# Tuning a nanobody against a Campylobacterales WGR domain

The binder covers a surface made mostly of β-strands, where hydrophobic side chains lie among polar and charged ones, with loops at the margins. This surface belongs to a WGR domain-containing protein from Campylobacterales, and the sequence shown may be only one domain of it. The binder is a 125-residue nanobody. Every structure and binding outcome here comes from computer prediction rather than measurement.

Target sequence: MKTTLKRTVNGKERYYVLELIGNLFNEYLVIRTYGAYTNSKPTRVISEMYPTLIKAKEAMETILHEKQKRGYAYAQQ

Starting nanobody: QVQLVETGGGLVQAGGSLRLSCAASGRTISTYGMAWFRQAPGTEREFVALIFPNGLILYADSVKGRFVISRDNDKNMAYLQMNSLKSEDTAIYYCGAGNAVDITPSGVHFPVDYWGQGTQVTVSS

Here is the predicted structure of the unmutated complex.
Amino acid sequence: MKTTLKRTVNGKERYYVLELIGNLFNEYLVIRTYGAYTNSKPTRVISEMYPTLIKAKEAMETILHEKQKRGYAYAQQ
Amino acid sequence: QVQLVETGGGLVQAGGSLRLSCAASGRTISTYGMAWFRQAPGTEREFVALIFPNGLILYADSVKGRFVISRDNDKNMAYLQMNSLKSEDTAIYYCGAGNAVDITPSGVHFPVDYWGQGTQVTVSS
């Protein structure tokens, strides 16, 4: 599951990507990747592990809501 | 708790190749970014390569095009294939695991939660 948000700040377009990855042990990883579209590499990548799919999805929804309140919108994928 | 053990170091002629392995135990590496660092005598430990769980791969400029990082989550292993080795690649190589990376124009900053003990690589001319 992958969701991309974007926002324009001072004429520069920035992205915020959320990924949900499950493993063979029912551990769920939420990966946050963000940066500027003008750069070939992200500014930061952070992973956080959740013990259930429900908790991972709740975390993703909270992050999505917070980013949209700050001017991020869904990017066309 | 994750324990990391590097193997595959040794003496090699310039232009040669070596493959380093990082065996992990205690916990699966599937949720960690895995990285290689190196340290030559009298220098600070420097970033070499990183592979993150989402497939992000980063290399130091000095090794780009010569080194290939990979992982095998089923075997709980990370690897560094080192080709076209040079005398300046001589160092102790360390495997590290962590969960966040910052990328700036000045370099890659990857805080390491778990370190291996290191394996020596010596490149002779």

Residues are numbered sequentially along each chain, without an antibody numbering scheme. Each trial makes one replacement in the best design so far, called the reference, and is compared with it. The starting nanobody is the first reference.

## I103E

Q: What happens when the binder's Ile103, in CDR3, becomes glutamate?

A: Computed binding goes down sharply. Ile103 rests against the target's Lys41 and Pro42 and forms a backbone hydrogen bond with Thr43. With glutamate, no reliable pose emerges. A negative charge near a lysine might seem attractive, but the site probably depends on nonpolar contact with the lysine's carbon chain and the proline ring.

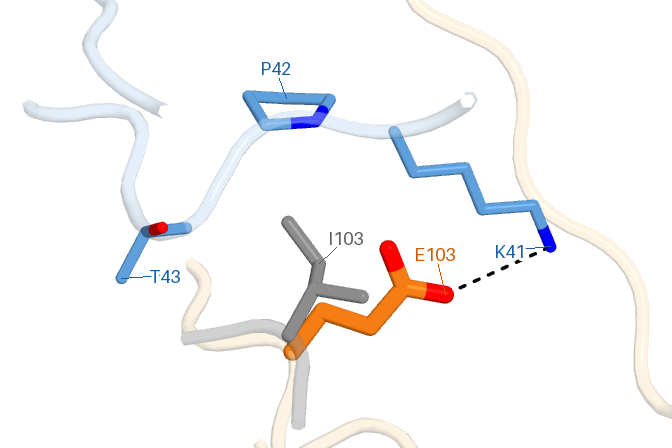
I103E beside target Lys41, Pro42 and Thr43, with the old side chain gray, the new one orange and target residues blue, as in all the close-ups. In every panel, a dashed line is a polar contact in that particular model; a bond that most other predictions lack is treated as absent in the text.

## A100V

Q: How does valine fare in place of Ala100 in CDR3?

A: Computed binding is essentially unchanged, so alanine stays. Valine keeps alanine's contact with the target's Ile46 and also reaches Arg44. Elsewhere, binder Leu56 meets target Pro42, and binder Asn99 adds a hydrogen bond to target Ser47. There seems to be room for a larger side chain, but no reward for it.

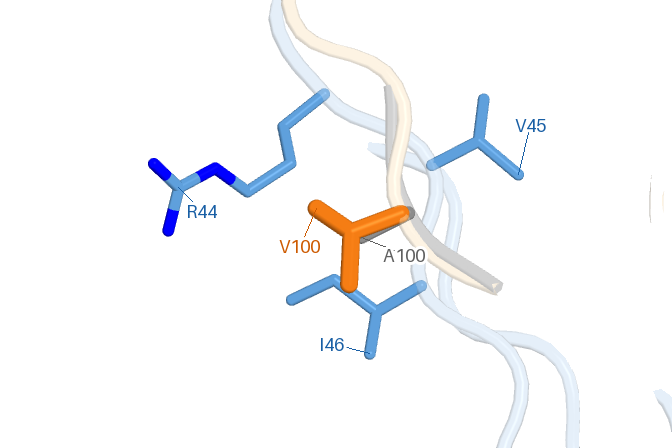
A100V with target Arg44, Val45 and Ile46.

## L56G

Q: What follows from replacing Leu56, in CDR2, with glycine?

A: The variant is predicted to bind far more weakly. Leucine lies against the target's Val45, whereas the glycine variant has no dependable placement. Glycine removes the side chain and also loosens the backbone, so the cause could be lost packing, a less ordered CDR2, or both.

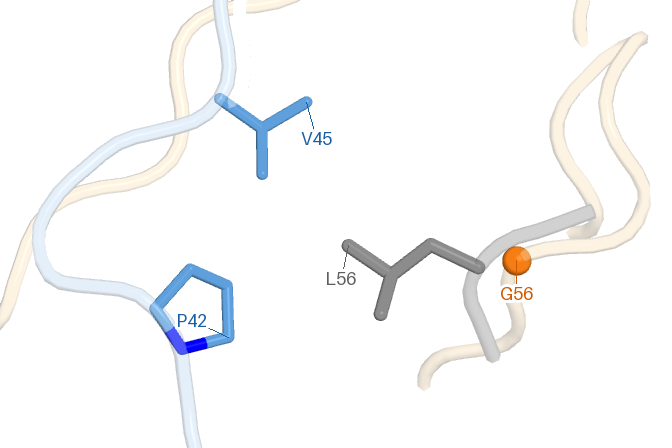
L56G with target Pro42 and Val45.

## N54A

Q: What does alanine do at the CDR2 position held by Asn54?

A: Computed binding goes down. Asparagine hydrogen-bonds to the target's Glu19 and sits against its Ile31, while alanine only grazes these residues and Ile21. Binder Phe52 gains contact with target Ile46, but binder Asn99 loses a hydrogen bond to target Ser47. A methyl group cannot donate a hydrogen bond to glutamate, which likely accounts for part of the decline.

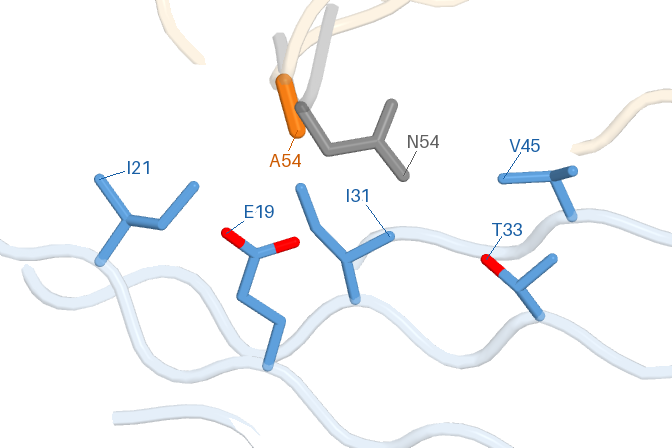
N54A with target Glu19, Ile21, Ile31, Thr33 and Val45.

## I103R

Q: What is the result of putting arginine at binder position 103?

A: Much weaker binding is predicted. Isoleucine's fit against the target's Lys41 and Pro42 gives way to a complex that cannot be modelled with confidence. Repulsion from Lys41 may contribute, but glutamate fares similarly, so the simpler inference is that either charge is a poor substitute for a compact hydrophobic group.

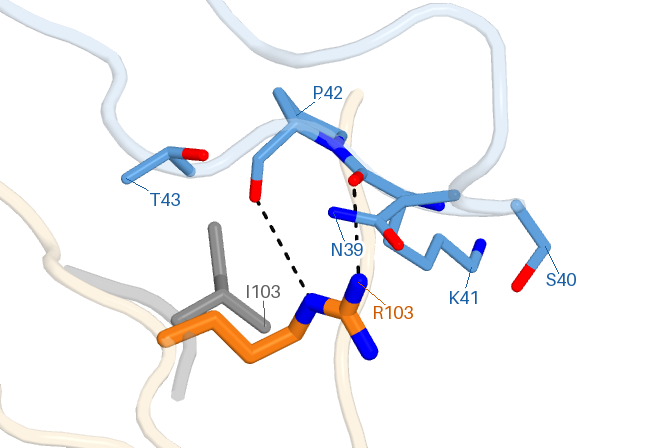
I103R with the target stretch from Asn39 to Thr43.

## L56M

Q: How does the design respond to methionine in place of Leu56?

A: It is predicted to bind about as tightly as the reference, which keeps its leucine. Methionine preserves the contact with the target's Val45 and extends to Pro42, while binder Phe52 picks up target Ile46. One flexible hydrophobic side chain apparently stands in for another here.

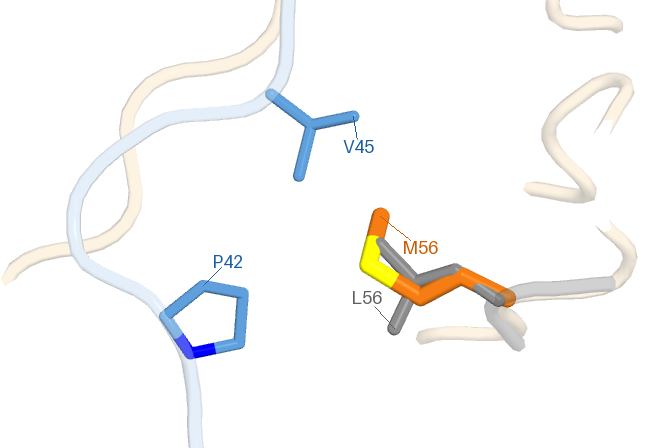
L56M with target Pro42 and Val45.

## L58V

Q: What comes of shortening Leu58, in CDR2, to valine?

A: This variant is predicted to bind more weakly. Leucine leans on the target's Lys41, but valine has no consistent contact with the target. A new contact between binder Leu56 and target Pro42 does not make up the difference. Valine is hydrophobic too, so reach is probably what it lacks.

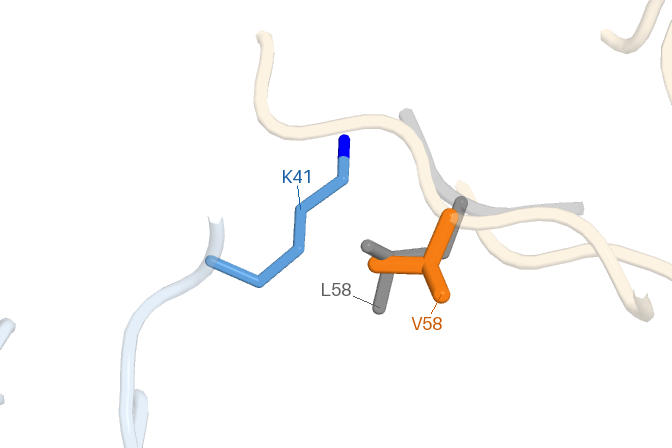
L58V with target Lys41.

## F52D

Q: What happens if Phe52 in CDR2 becomes aspartate?

A: Computed binding goes down steeply. The phenylalanine ring covers the target's Val45 and Ser47, and with aspartate the prediction settles on no convincing arrangement. A short, charged side chain would leave this largely nonpolar patch uncovered and would be costly to shield from water.

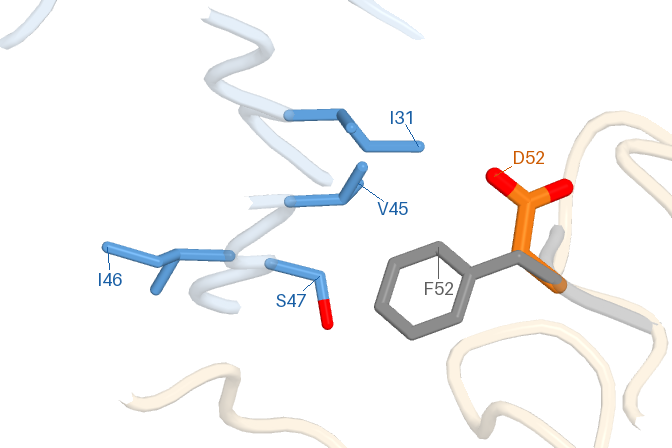
F52D, with the variant laid onto the reference pose beside target Ile31, Val45, Ile46 and Ser47.

## A100P

Q: How does proline fare in place of the binder's Ala100?

A: Computed binding goes down. Alanine's contact with the target's Ile46 is lost, proline just brushes Ser47, and the pose shifts. Binder Asn99 loses its backbone pairing with target Ser47, while binder Thr31 and Leu58 leave target Leu29 and Lys41, respectively. CDR1 gains contacts with target Asn23 and Glu27, including a salt bridge from binder Arg27, without compensating. Proline's rigid ring probably distorts the stretch of CDR3 that runs along the target strand.

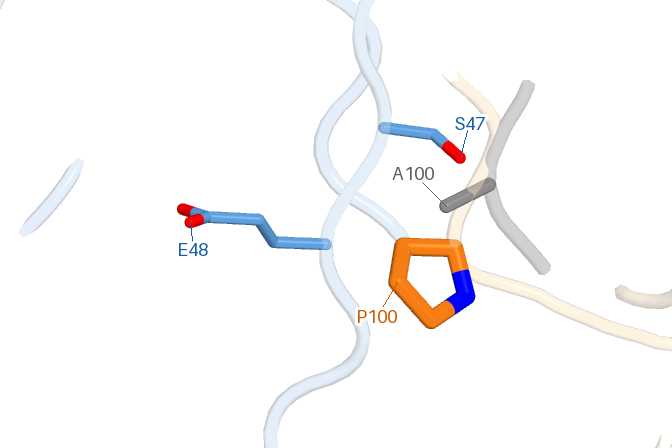
A100P near target Ser47 and Glu48, with the old binder laid onto the new pose.

## F52W

Q: What is the result of replacing the binder's Phe52 with tryptophan?

A: The variant is predicted to bind more tightly and becomes the reference. Tryptophan keeps the contacts with the target's Val45 and Ser47, reaches its Ile31 and adds a hydrogen bond to Ser47. Binder Asn99 trades a hydrogen bond to that serine for packing against it, and binder Arg27 forms a salt bridge with target Glu27. The larger ring, with its NH donor, plausibly suits a hydrophobic patch bordered by serine.

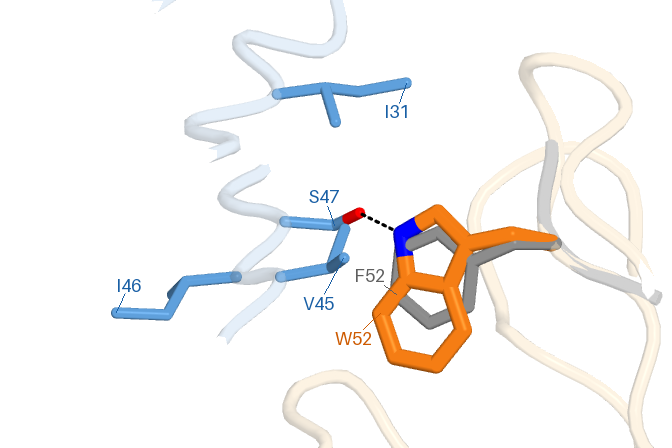
F52W with target Ile31, Val45, Ile46 and Ser47.

## S30D

Q: What does aspartate do in place of Ser30 in CDR1?

A: Computed binding holds about level, and the Trp52 design remains the reference. Serine hydrogen-bonds to the target's Asn23, whereas aspartate simply rests against it. That bond appears to contribute little, or the new contact offsets its loss.

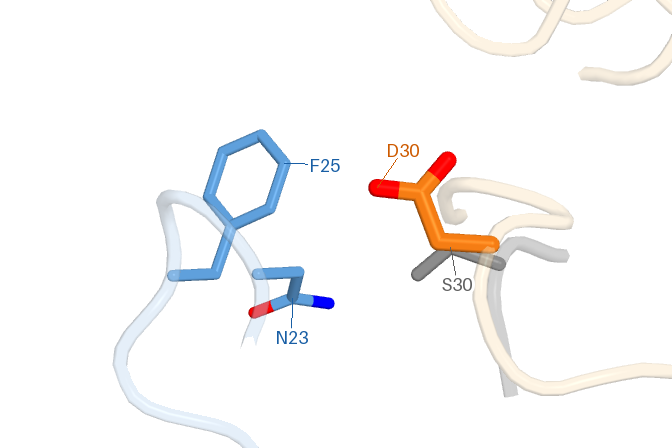
S30D with target Asn23 and Phe25.

## D102A

Q: What follows when Asp102 in CDR3 becomes alanine?

A: Computed binding goes down by a wide margin. Aspartate lies against the target's Arg44 and forms a salt bridge with it. The alanine variant yields no trustworthy pose, which suggests that this charge pair helps anchor CDR3.

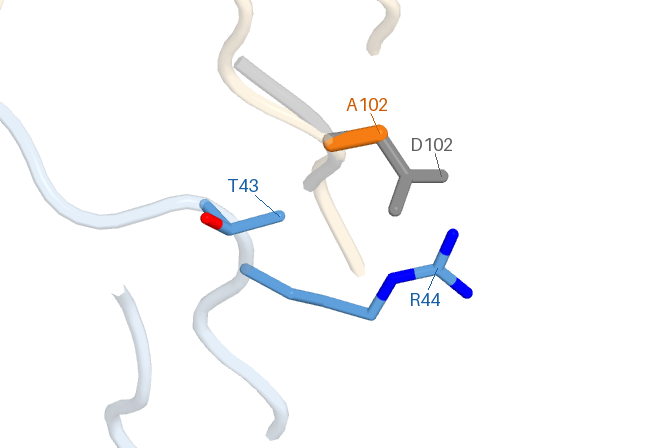
D102A with target Thr43 and Arg44.

## N54Y

Q: How does tyrosine fare at the binder's position 54?

A: Weaker binding is predicted. Tyrosine gives up asparagine's hydrogen bond to the target's Glu19 and contact with its Ile31, settling against Ile21 and Leu29 instead. Binder Ser30 and Thr31 engage target Glu27 as the Arg27 salt bridge disappears; binder Trp52 gains target Ile46, and binder Asn99 stops packing against target Ser47. Alanine and tyrosine both forfeit the Glu19 bond, making it a likely common cause.

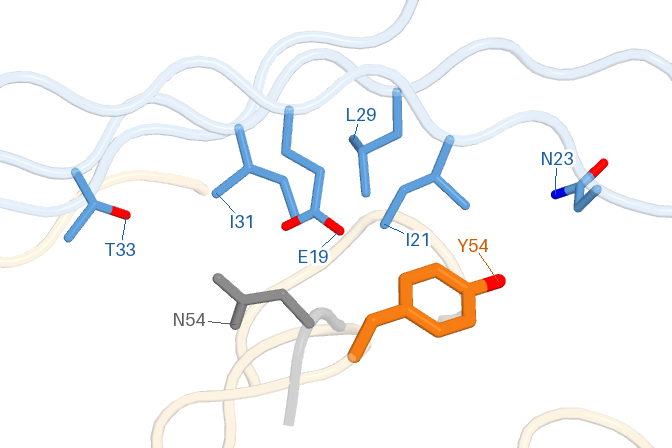
N54Y with target Glu19, Ile21, Asn23, Leu29, Ile31 and Thr33.

## I103L

Q: What happens when the binder's Ile103 is exchanged for its isomer, leucine?

A: Computed binding goes down. In the current reference, isoleucine nestles against the target's Lys41, Pro42 and Thr43. Leucine retains the backbone hydrogen bond to Thr43 but packs only against Pro42. Because size and hydrophobicity are nearly the same, the position of the branch probably matters.

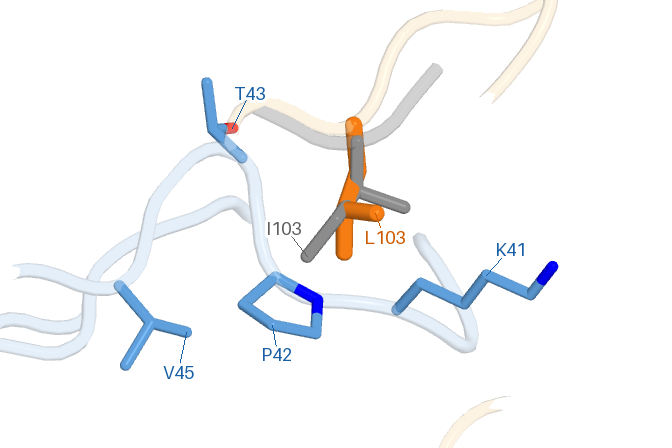
I103L with target Lys41, Pro42, Thr43 and Val45.

## I103M

Q: What does methionine do at that same binder position?

A: The variant is predicted to bind more weakly than the reference. Methionine keeps the backbone bond to the target's Thr43 and the contact with Pro42, and it reaches Arg44. Like leucine, however, it no longer packs against Lys41 or Thr43. Isoleucine branches next to the backbone, which may both fill this spot and favor an extended chain.

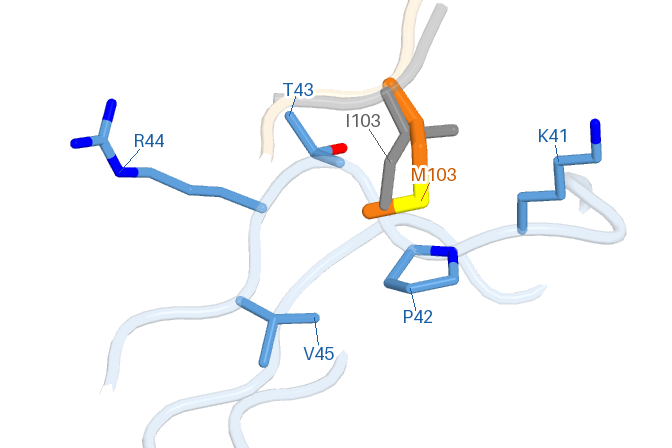
I103M with the target stretch from Lys41 to Val45.

## S30E

Q: How does the design respond to glutamate in place of the binder's Ser30?

A: Computed binding hardly moves, so serine is retained. As with aspartate, the hydrogen bond to the target's Asn23 gives way to simple contact. This position seems to accept an acidic side chain of either length without profiting from it.

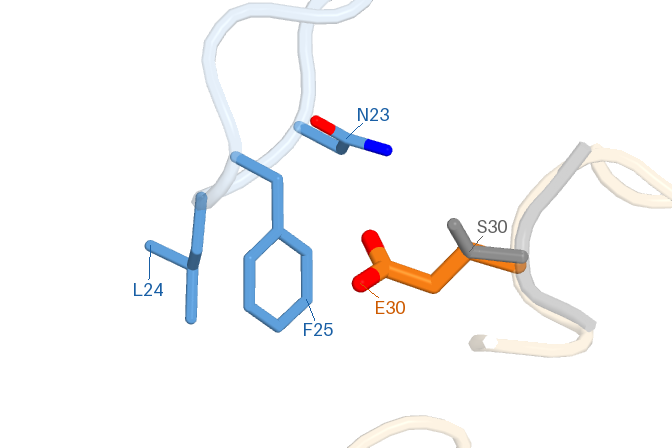
S30E with target Asn23, Leu24 and Phe25.

## L56T

Q: What comes of putting threonine in place of the binder's Leu56?

A: Predicted binding stays much the same, and the replacement is not kept. In this reference, leucine only skims the target's Pro42 and Val45, and threonine only skims Val45. Target Lys41 gains a salt bridge with binder Asp61 and is no longer close to the like charge of binder Lys64. Binder Trp52 adds target Ile46, while binder Asn99 loses its packing against target Ser47. Since threonine and methionine are both tolerated, glycine's large effect may have more to do with loop shape than with a specific contact.

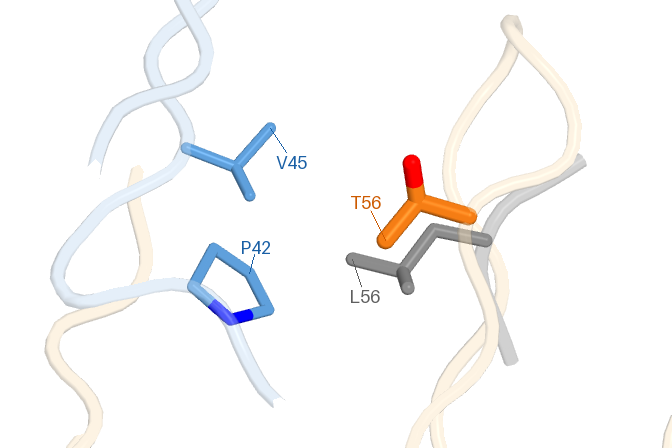
L56T with target Pro42 and Val45.

## D102Q

Q: What is the result of changing the binder's Asp102 to glutamine?

A: The variant is predicted to bind much more weakly. Glutamine can form hydrogen bonds but cannot reproduce aspartate's salt bridge with the target's Arg44, and no credible pose is found. Together with alanine, this points to a need for the negative charge, although aspartate's shorter length could also matter.

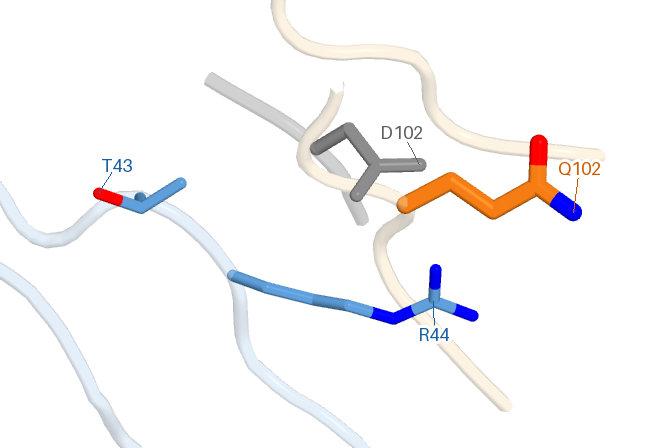
D102Q, with the variant laid onto the reference pose beside target Thr43 and Arg44.

## T31I

Q: What happens when Thr31 in CDR1 becomes isoleucine?

A: Computed binding goes up, and this variant becomes the reference. Isoleucine touches the same target residues as threonine, Leu29 and Met49, while binder Trp52 and Asn99 stop packing against target Ser47. These contacts alone do not explain the gain. Plausibly, exchanging a hydroxyl for hydrocarbon gives a better match to these hydrophobic neighbors.

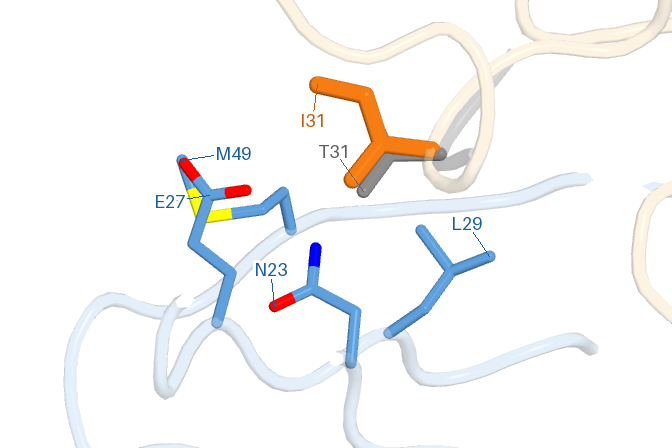
T31I with target Asn23, Glu27, Leu29 and Met49.

## The resulting design

The best design overall carries F52W and T31I. It is predicted to bind far more tightly than the starting nanobody, though confidence in its modelled interface is moderate.

Final nanobody: QVQLVETGGGLVQAGGSLRLSCAASGRTISIYGMAWFRQAPGTEREFVALIWPNGLILYADSVKGRFVISRDNDKNMAYLQMNSLKSEDTAIYYCGAGNAVDITPSGVHFPVDYWGQGTQVTVSS

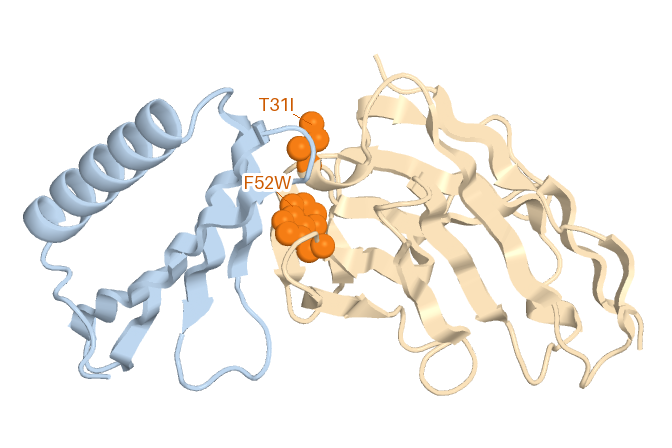
The whole final complex, with the target pale blue, the binder pale orange and the side chains that differ from the start as orange spheres.

## What this target wants from a binder

The predictions favor a CDR3 that runs along a target strand, with binder Asn99, Val101 and Ile103 forming backbone hydrogen bonds to target Ser47, Val45 and Thr43, respectively. Within it, they favor aspartate at 102, opposite target Arg44, and isoleucine at 103, against target Lys41 and Pro42.

In CDR2, the preferred residues are tryptophan at 52, covering target Ile31 and Val45 and bonding to Ser47; asparagine at 54, donating a hydrogen bond to target Glu19; and leucine at 58, long enough to reach target Lys41. In CDR1, hydrophobic isoleucine at 31 is favored against target Leu29 and Met49.

Other binder positions allow more freedom: 30 accepts serine or an acidic residue, 56 accepts leucine, methionine or threonine, and 100 accepts alanine or valine. The predictions argue most strongly against either charge at 103, a neutral residue at 102, aspartate at 52 and glycine at 56. They also disfavor proline at 100, valine at 58, alanine or tyrosine at 54, and even close hydrophobic substitutes for Ile103.